Side-chain requirements of a nanobody interface with a CheW-like domain

A surface that mixes exposed hydrophobic groups with charges of both signs poses a chemical problem: a binder must cover the former without stripping water from the latter and leaving them unpaired. The site examined here, on a CheW-like domain-containing protein from Anaeromyxobacter, is such a surface.

Target sequence: MAEPASGPAERAPGAAPAAARHVVFRAGGERFALPLEAVREVVVPQPPYARVPRAPAAVRGAMNLRGRVVAVVELAPLVGLPPDALGPGQGHLLVLDRDRRGLGVWVASVLGVEPLAPPREGAFEPGRLDRGVAEVRGAAVTVLDADVLEARAAALFRSA

Starting nanobody sequence: QVQLQESGGGLVQAGGSLRLSCAASGYTFSISAMGWYRQAPGKEREFVAAIFTYGYINYADSVKGRFTISRDNAKNTVYLQMNSLKPEDTAVYYCAAQDADDPSKLYWGQGTQVTVSS

Predicted complex (target, then binder):
């Protein structure tokens, strides 16, 4: 067999998917995960935030991250949960990687980076944020679709 | 607008193999996920396989171990390698692609017939 190319032949036939690394975190009283590759960096929020005119309450504002403007958006409302009760400098900001759009999702805490088994669900449905549930150290962790999450966060800025 | 074109369907004997392809084209290059559904006569369309960003792949239970999905991101093309085909795999196979900027929006192909004879 020739060496795998960066072309169309990517996976062994029928094999179970390998565990992939995920950032595991808490928001809205629940545990979630995002693919490590979807998260450009994890930072501590740096108040005070610049106001974002006419943005919904979930948009806490914008901050300067080494010369880039990054929006600070609460993750919990994006997943249908009540906002976390956090002070401005508490929690963590997960900066999403998609094309430097300047979106950070604000979460209560980051628990670490874990390899996760494939999610139990993965049906291909329009707008589905939930990729399924995995187990980390005996607790359920909901794996989120990073693209859908980023699109939902970006949509908050189009409502004005 | 994204357009999806399936190819590779046909008639095959049970135990045989087919490889389906689906190419996405148009100005929209923001495709976050691609996959396959199928619909047999008189039945509802059912999920077969999907490949997502960041390496996630999922299969319907009925095809696990027999079908393999793969994607060539440079060509915006998804493939479905179907091995050990059974008569119950007979269906029209539809390609689907998820818009990355509006994930509530799926694009659908016109379908390609797969017929597995006993």

All structures and outcomes were computed, and none was tested experimentally. Residues are numbered sequentially along each chain, without an antibody scheme. Substitutions always refer to the nanobody, and each variant was compared with the best design up to that point, termed the reference.

In the starting model, binder residues A33, Y37, F47, A50, F52, A96, Q98 and L106 surrounded the target's loop residue F124. In CDR2, Y54 and Y56 lay around target P35, while CDR3 reached the target helix bearing V148 and A151.

The first variant combined S32N in CDR1 with P103L in CDR3 and ranked far worse. Binder S32 had rested against target D147, while P103 had contacted target V148 and A151 and shared a backbone hydrogen bond with G127. No reliable binding mode emerged for the variant. Losing proline's rigidity may have loosened CDR3, although the asparagine could also have contributed.

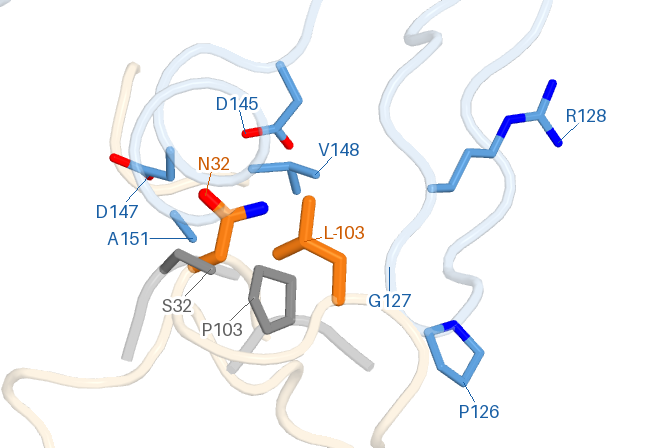
P103L and S32N overlaid on the reference pose, with old side chains in gray, new ones in orange, and target residues including G127, D147 and V148 in blue. Here and below, any dashes link polar atoms that lie close in one sampled model; only those that persist from model to model count as bonds in the text.

With Y54A, A97V and L106P, predicted affinity decreased sharply, and the complex could not be modelled with confidence. Binder Y54 had covered target P35, E37, A38 and A146, a patch that alanine is too small to span. In CDR3, A97 had only grazed target F124, whereas L106 had lain against F124 and P126. Lost packing and a backbone distorted by proline were both plausible causes.

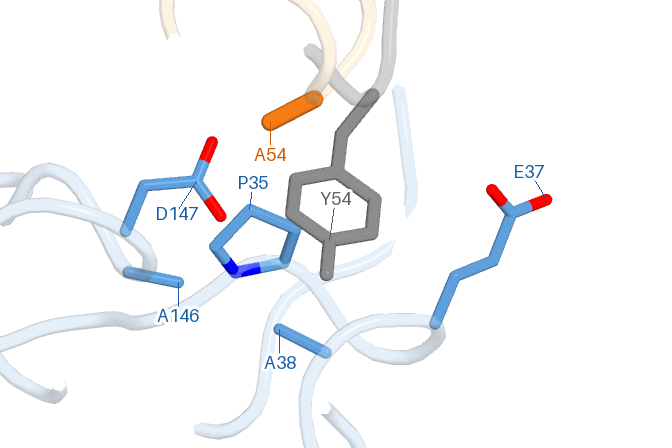
Y54A overlaid on the reference pose, beside target P35, E37, A38 and A146.

The CDR2 pair F52I and I57L greatly underperformed in silico, leaving the nanobody's placement uncertain. Binder F52 had contacted target F124 and R131, while I57 had no persistent partner. Position 52 was therefore the likelier cause, since branched isoleucine lacks the flat face that suits phenyl and guanidinium groups.

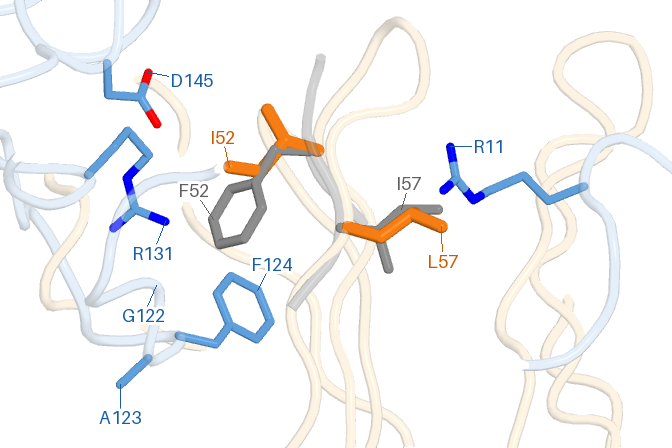
F52I and I57L superimposed on the reference pose, with target F124, R131 and D145.

A variant carrying F29S, S32P and F52Y ranked far better and became the reference. Binder Y52 preserved the packing against target F124 and R131 and added a hydrogen bond to R131, as a hydroxylated ring can. In CDR1, P32 stayed against target D147 and may have stiffened the loop, while S29 lightly brushed target D99 and R101, where F29 had made no lasting contact. Elsewhere, binder K64 gained a salt bridge to target E121, and binder Y37 and A96 lost their hold on F124. The gain could not be assigned to one substitution.

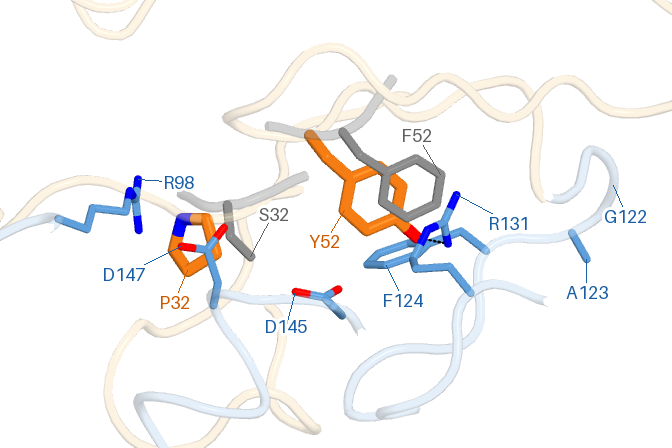
F52Y and S32P with target F124, R131 and D147.

Adding T53F and A100R was computed to be strongly unfavorable, and no dependable complex resulted. Phenylalanine could not reproduce a side-chain hydrogen bond from binder T53 to target D147. In CDR3, A100 had only skimmed target R101 and A151, so a long, cationic replacement may have been difficult to accommodate in the loop as it then stood.

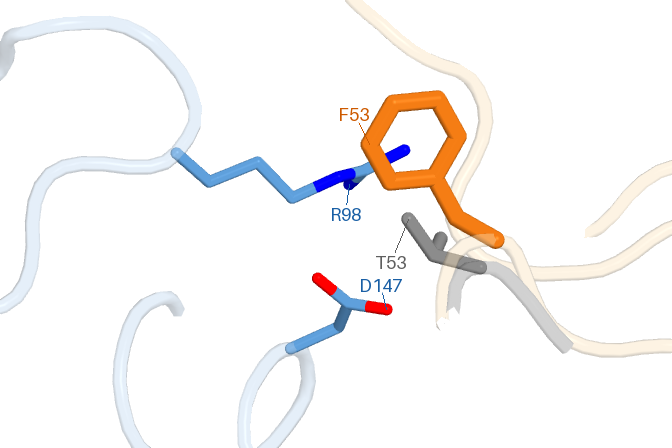
T53F overlaid on the reference pose, near target R98 and D147.

Predicted affinity also decreased steeply with I31E and L106V, for which no convincing pose was found. Binder I31 in CDR1 had lacked a stable contact, but L106 had met target F124 and P126. The shorter valine may have fallen short of this hydrophobic pair, though an effect of the new charge could not be excluded.

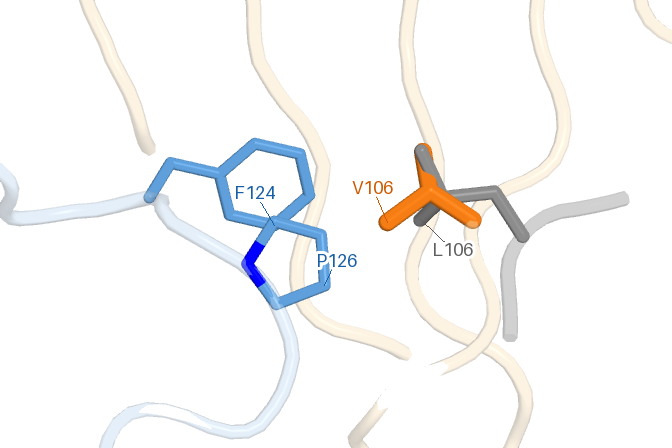
L106V beside target F124 and P126.

The combination of I31L, P32S and D101Y ranked far below the reference and had no well-defined binding mode. Binder D101 had by this stage formed a salt bridge with target R101, which neutral tyrosine cannot make. Serine also removed the constraint of binder P32 beside target D147, whereas position 31 had no steady contact to lose.

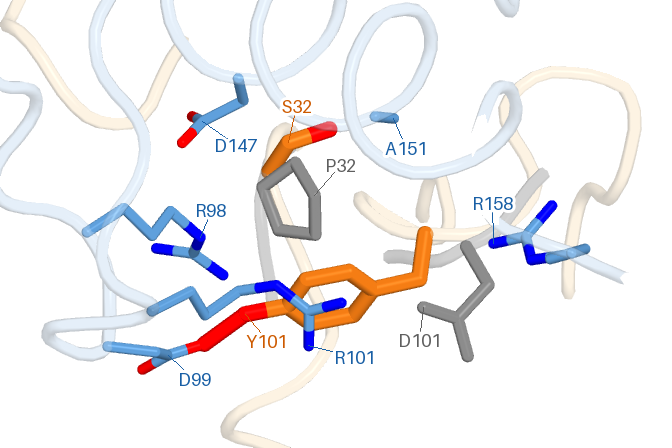
D101Y and P32S with target R98, R101 and D147.

Together, T53F, Q98A and A100R outperformed the reference in silico and were carried forward. Binder R100 formed salt bridges with target D99 and E150 and a hydrogen bond to the backbone of target R98, despite the nearby positive charges of target R98 and R101. Binder F53 gave up the bond to D147 and lay against target R98, which also gained a hydrogen bond from binder S30.

Only Q98A distinguished this variant from the earlier T53F and A100R pair, so it accounted for the reversal in this background. Binder Q98 had made glancing contacts with target F124, P126, G127 and V148, and alanine kept only that with P126. These contacts did not explain the effect, although a smaller residue may have let CDR3 settle differently.

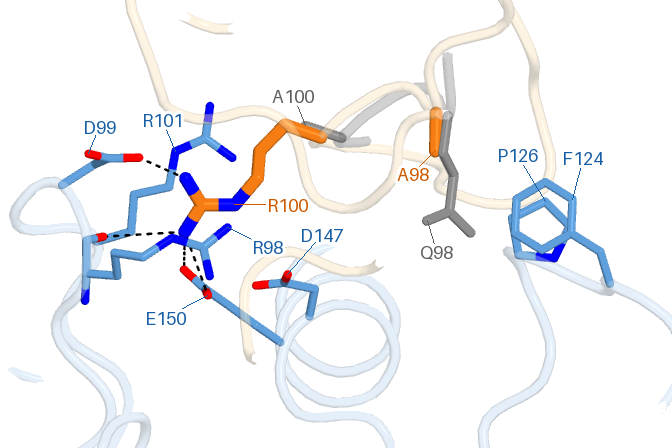
A100R and Q98A among target R98, D99, R101, P126 and E150.

The variant with P32S, F53T and R100K ranked worse. Binder T53 recovered its hydrogen bond to target D147, but S32 scarcely reached that residue, and K100 lay against it without the salt bridges to target D99 and E150. Binder S30 also lost hydrogen bonds to target R98 and D99. Positive charge alone thus seemed insufficient at position 100, perhaps because lysine cannot span several acceptors as arginine does.

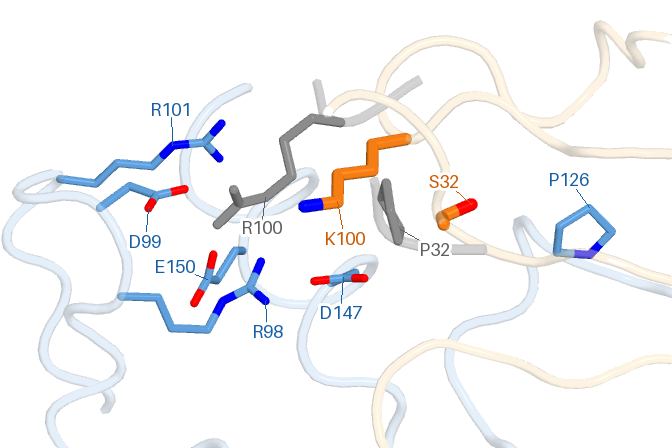
R100K and P32S with target D99, D147 and E150.

A50I, R100V and P103S produced a large decrease in predicted affinity and no trustworthy pose. Binder A50 had sat directly against target F124, where isoleucine might crowd the ring. Valine could not maintain the salt bridges of binder R100, and serine offered less nonpolar surface than P103 to target V148 and A151. Any of these changes might have sufficed.

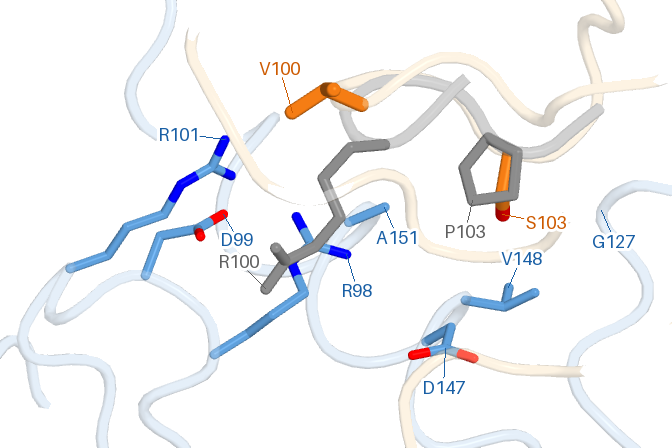
P103S and R100V with target D99, V148 and A151.

Pairing N58D with R100T was computed to be highly unfavorable, and the interface was left unresolved. In CDR2, N58 had hydrogen-bonded to the backbone of target G122; if its amide was the donor, aspartate could not replace it. Threonine had neither the reach nor the charge that binder R100 had presented to target D99 and E150.

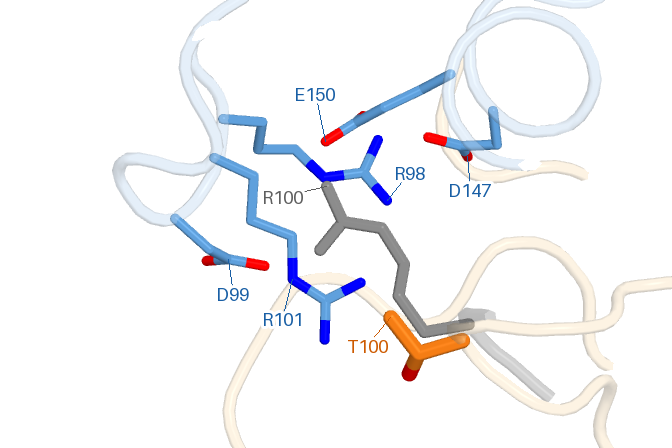
R100T placed on the reference pose, near target D99, R101 and E150.

S29N, R100D and S104L likewise underperformed by a wide margin in silico, with no credible bound arrangement. Binder S29 had contacted target D99, and S104 had only brushed target P126 and G127. Charge reversal at position 100 was the likeliest liability, since it would direct a carboxylate toward two acidic target residues.

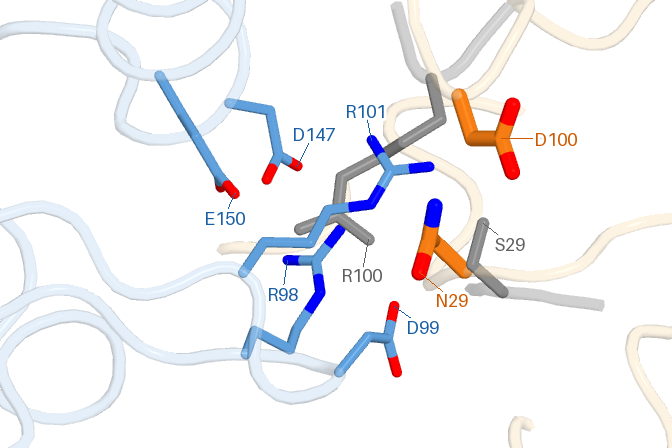
R100D and S29N superimposed on the reference pose, with target D99, R101 and E150.

A variant bearing P32L, Y56F and I57F ranked far worse and could not be placed reliably on the target. Binder Y56 had hydrogen-bonded to target H22 while lying against P35, P119 and R131; phenylalanine kept the ring but lacked the hydroxyl for that bond. Leucine may also have relaxed CDR1 beside target D147, and binder I57 had only grazed target E121. The three effects could not be distinguished.

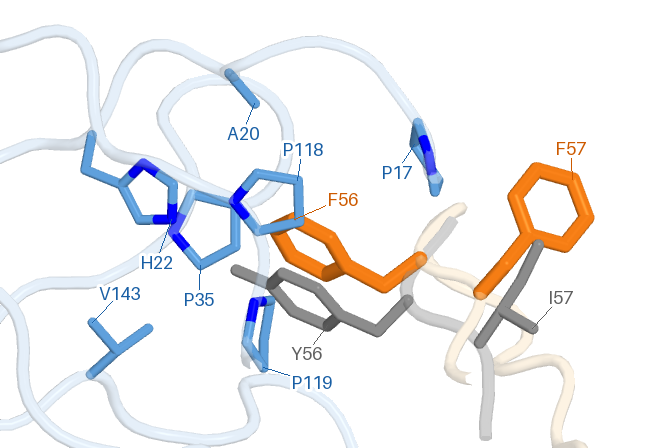
Y56F and I57F with target H22, P35, P118, P119 and V143.

With S29E and Y59D, predicted affinity increased, and this variant became the reference. Binder E29 remained against target D99 and formed a salt bridge with target R101, which presumably offset the repulsion between the acids. In CDR2, Y59 had hardly touched target E121, whereas D59 made a backbone hydrogen bond with it and a salt bridge with target R120. Binder I57 also came to rest on R120, although the bridge from binder K64 to E121 was lost. Both new carboxylates found loop arginines, but their contributions were not separated.

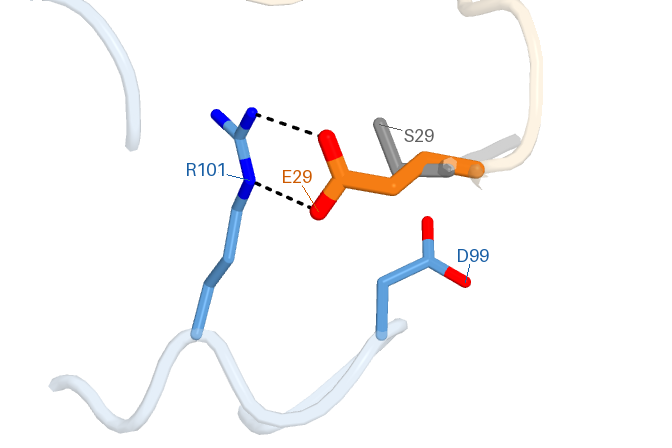
S29E beside target D99 and R101.

Introducing A50W, Y54H and D101G was computed to be very unfavorable, and no settled complex emerged. Tryptophan was probably too large for the space that binder A50 occupied against target F124. Histidine offered a smaller ring to the patch around target P35 and may have missed the hydrogen bond that binder Y54 by then made to target R98. Glycine removed the carboxylate paired with target R101.

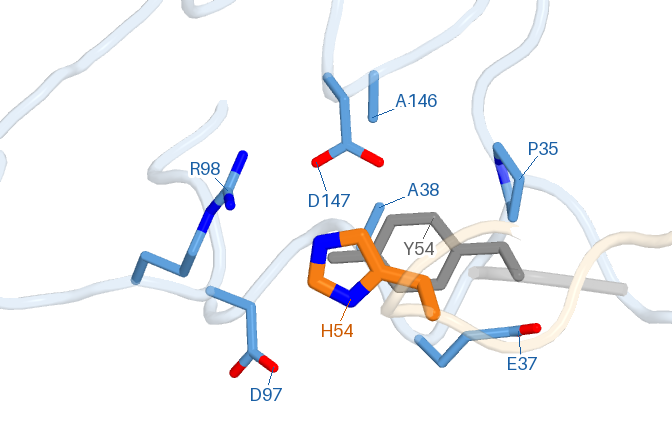
Y54H with target P35, E37, A38, R98 and A146.

S30R, F53M and Y56D together underperformed severely in silico, leaving the binding mode in doubt. Binder S30 had hydrogen-bonded to target R98 and D99, and arginine would bring both bulk and like charge toward R98. Methionine lacked the flat face that binder F53 had laid on the same residue. Aspartate at position 56 was probably too short and polar to cover target P35, P118 and V143.

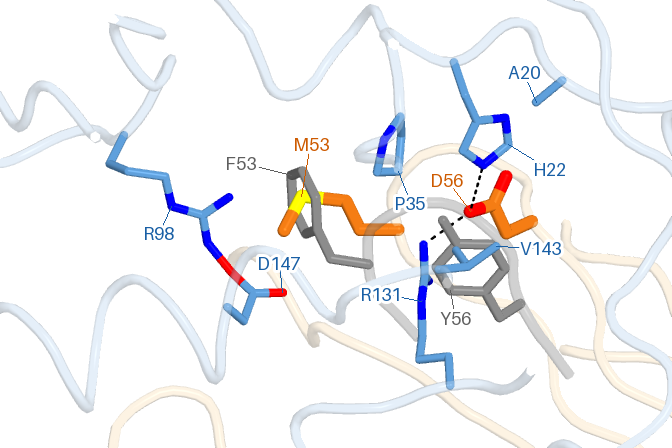
Y56D and F53M with target H22, P35, R98, R131 and V143.

After Y52R, I57T and R100V, predicted affinity decreased greatly, although a bound pose was still obtained. Binder R52 gained salt bridges to target E121 and D145 and hydrogen bonds to the backbone of E125 and P126, but it left F124 and sat close to the like-charged R131. Binder T57 lost the contact with target R120, V100 merely grazed target A151, and S30 lost hydrogen bonds to target R98 and D99. The new polar contacts apparently did not compensate for these losses.

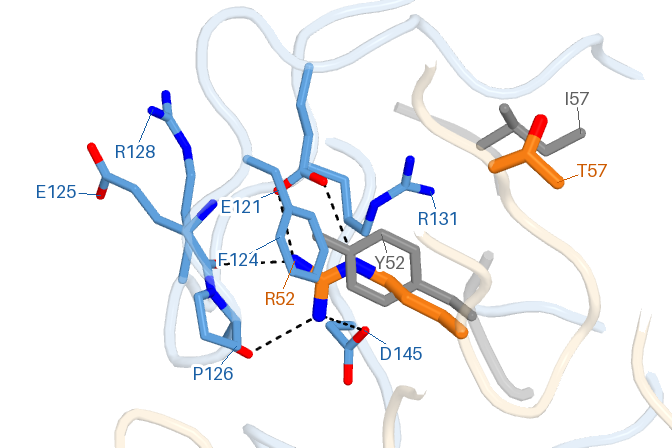
Y52R and I57T with target E121, F124, R131 and D145.

The best design overall was the one obtained with S29E and Y59D. It differed from the start by F29E, S32P, F52Y, T53F, Y59D, Q98A and A100R, ranked far better than it, and had a confidently predicted interface.

Final nanobody sequence: QVQLQESGGGLVQAGGSLRLSCAASGYTESIPAMGWYRQAPGKEREFVAAIYFYGYINDADSVKGRFTISRDNAKNTVYLQMNSLKPEDTAVYYCAAADRDDPSKLYWGQGTQVTVSS

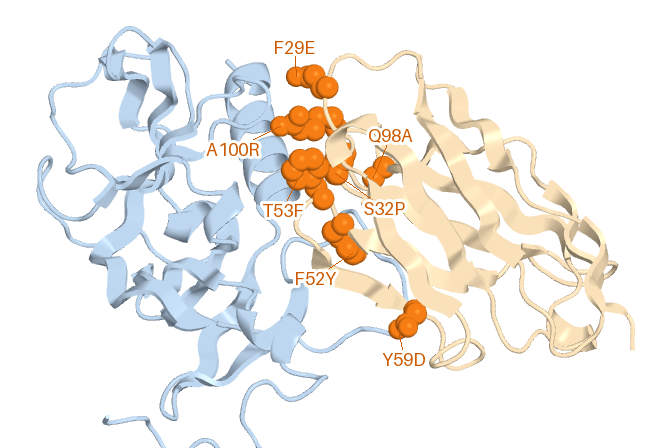
The whole final complex, with the target in pale blue, the binder in pale orange and the side chains that differ from the start as orange spheres.

The predictions favored a nonpolar core around target F124, lined by small binder residues at 33 and 50 and aromatic ones at 37, 47 and 52. Tyrosines at binder positions 52, 54 and 56 combined packing with hydrogen bonds to target R131, R98 and H22, respectively. Binder P32, P103 and L106 covered target D147, V148 and P126, while binder S30 and F53 engaged target R98.

Around this core, the predictions favored matched charges: acids at binder positions 29 and 101 for target R101, an acid at 59 for target R120, and arginine at 100, accompanied by alanine at 98, for target D99 and E150. They disfavored variants that enlarged position 50, removed the rings at 52, 54 or 56, or replaced binder R100, D101, P103 or L106. Because substitutions were made in groups, most of these preferences remained inferences about individual positions.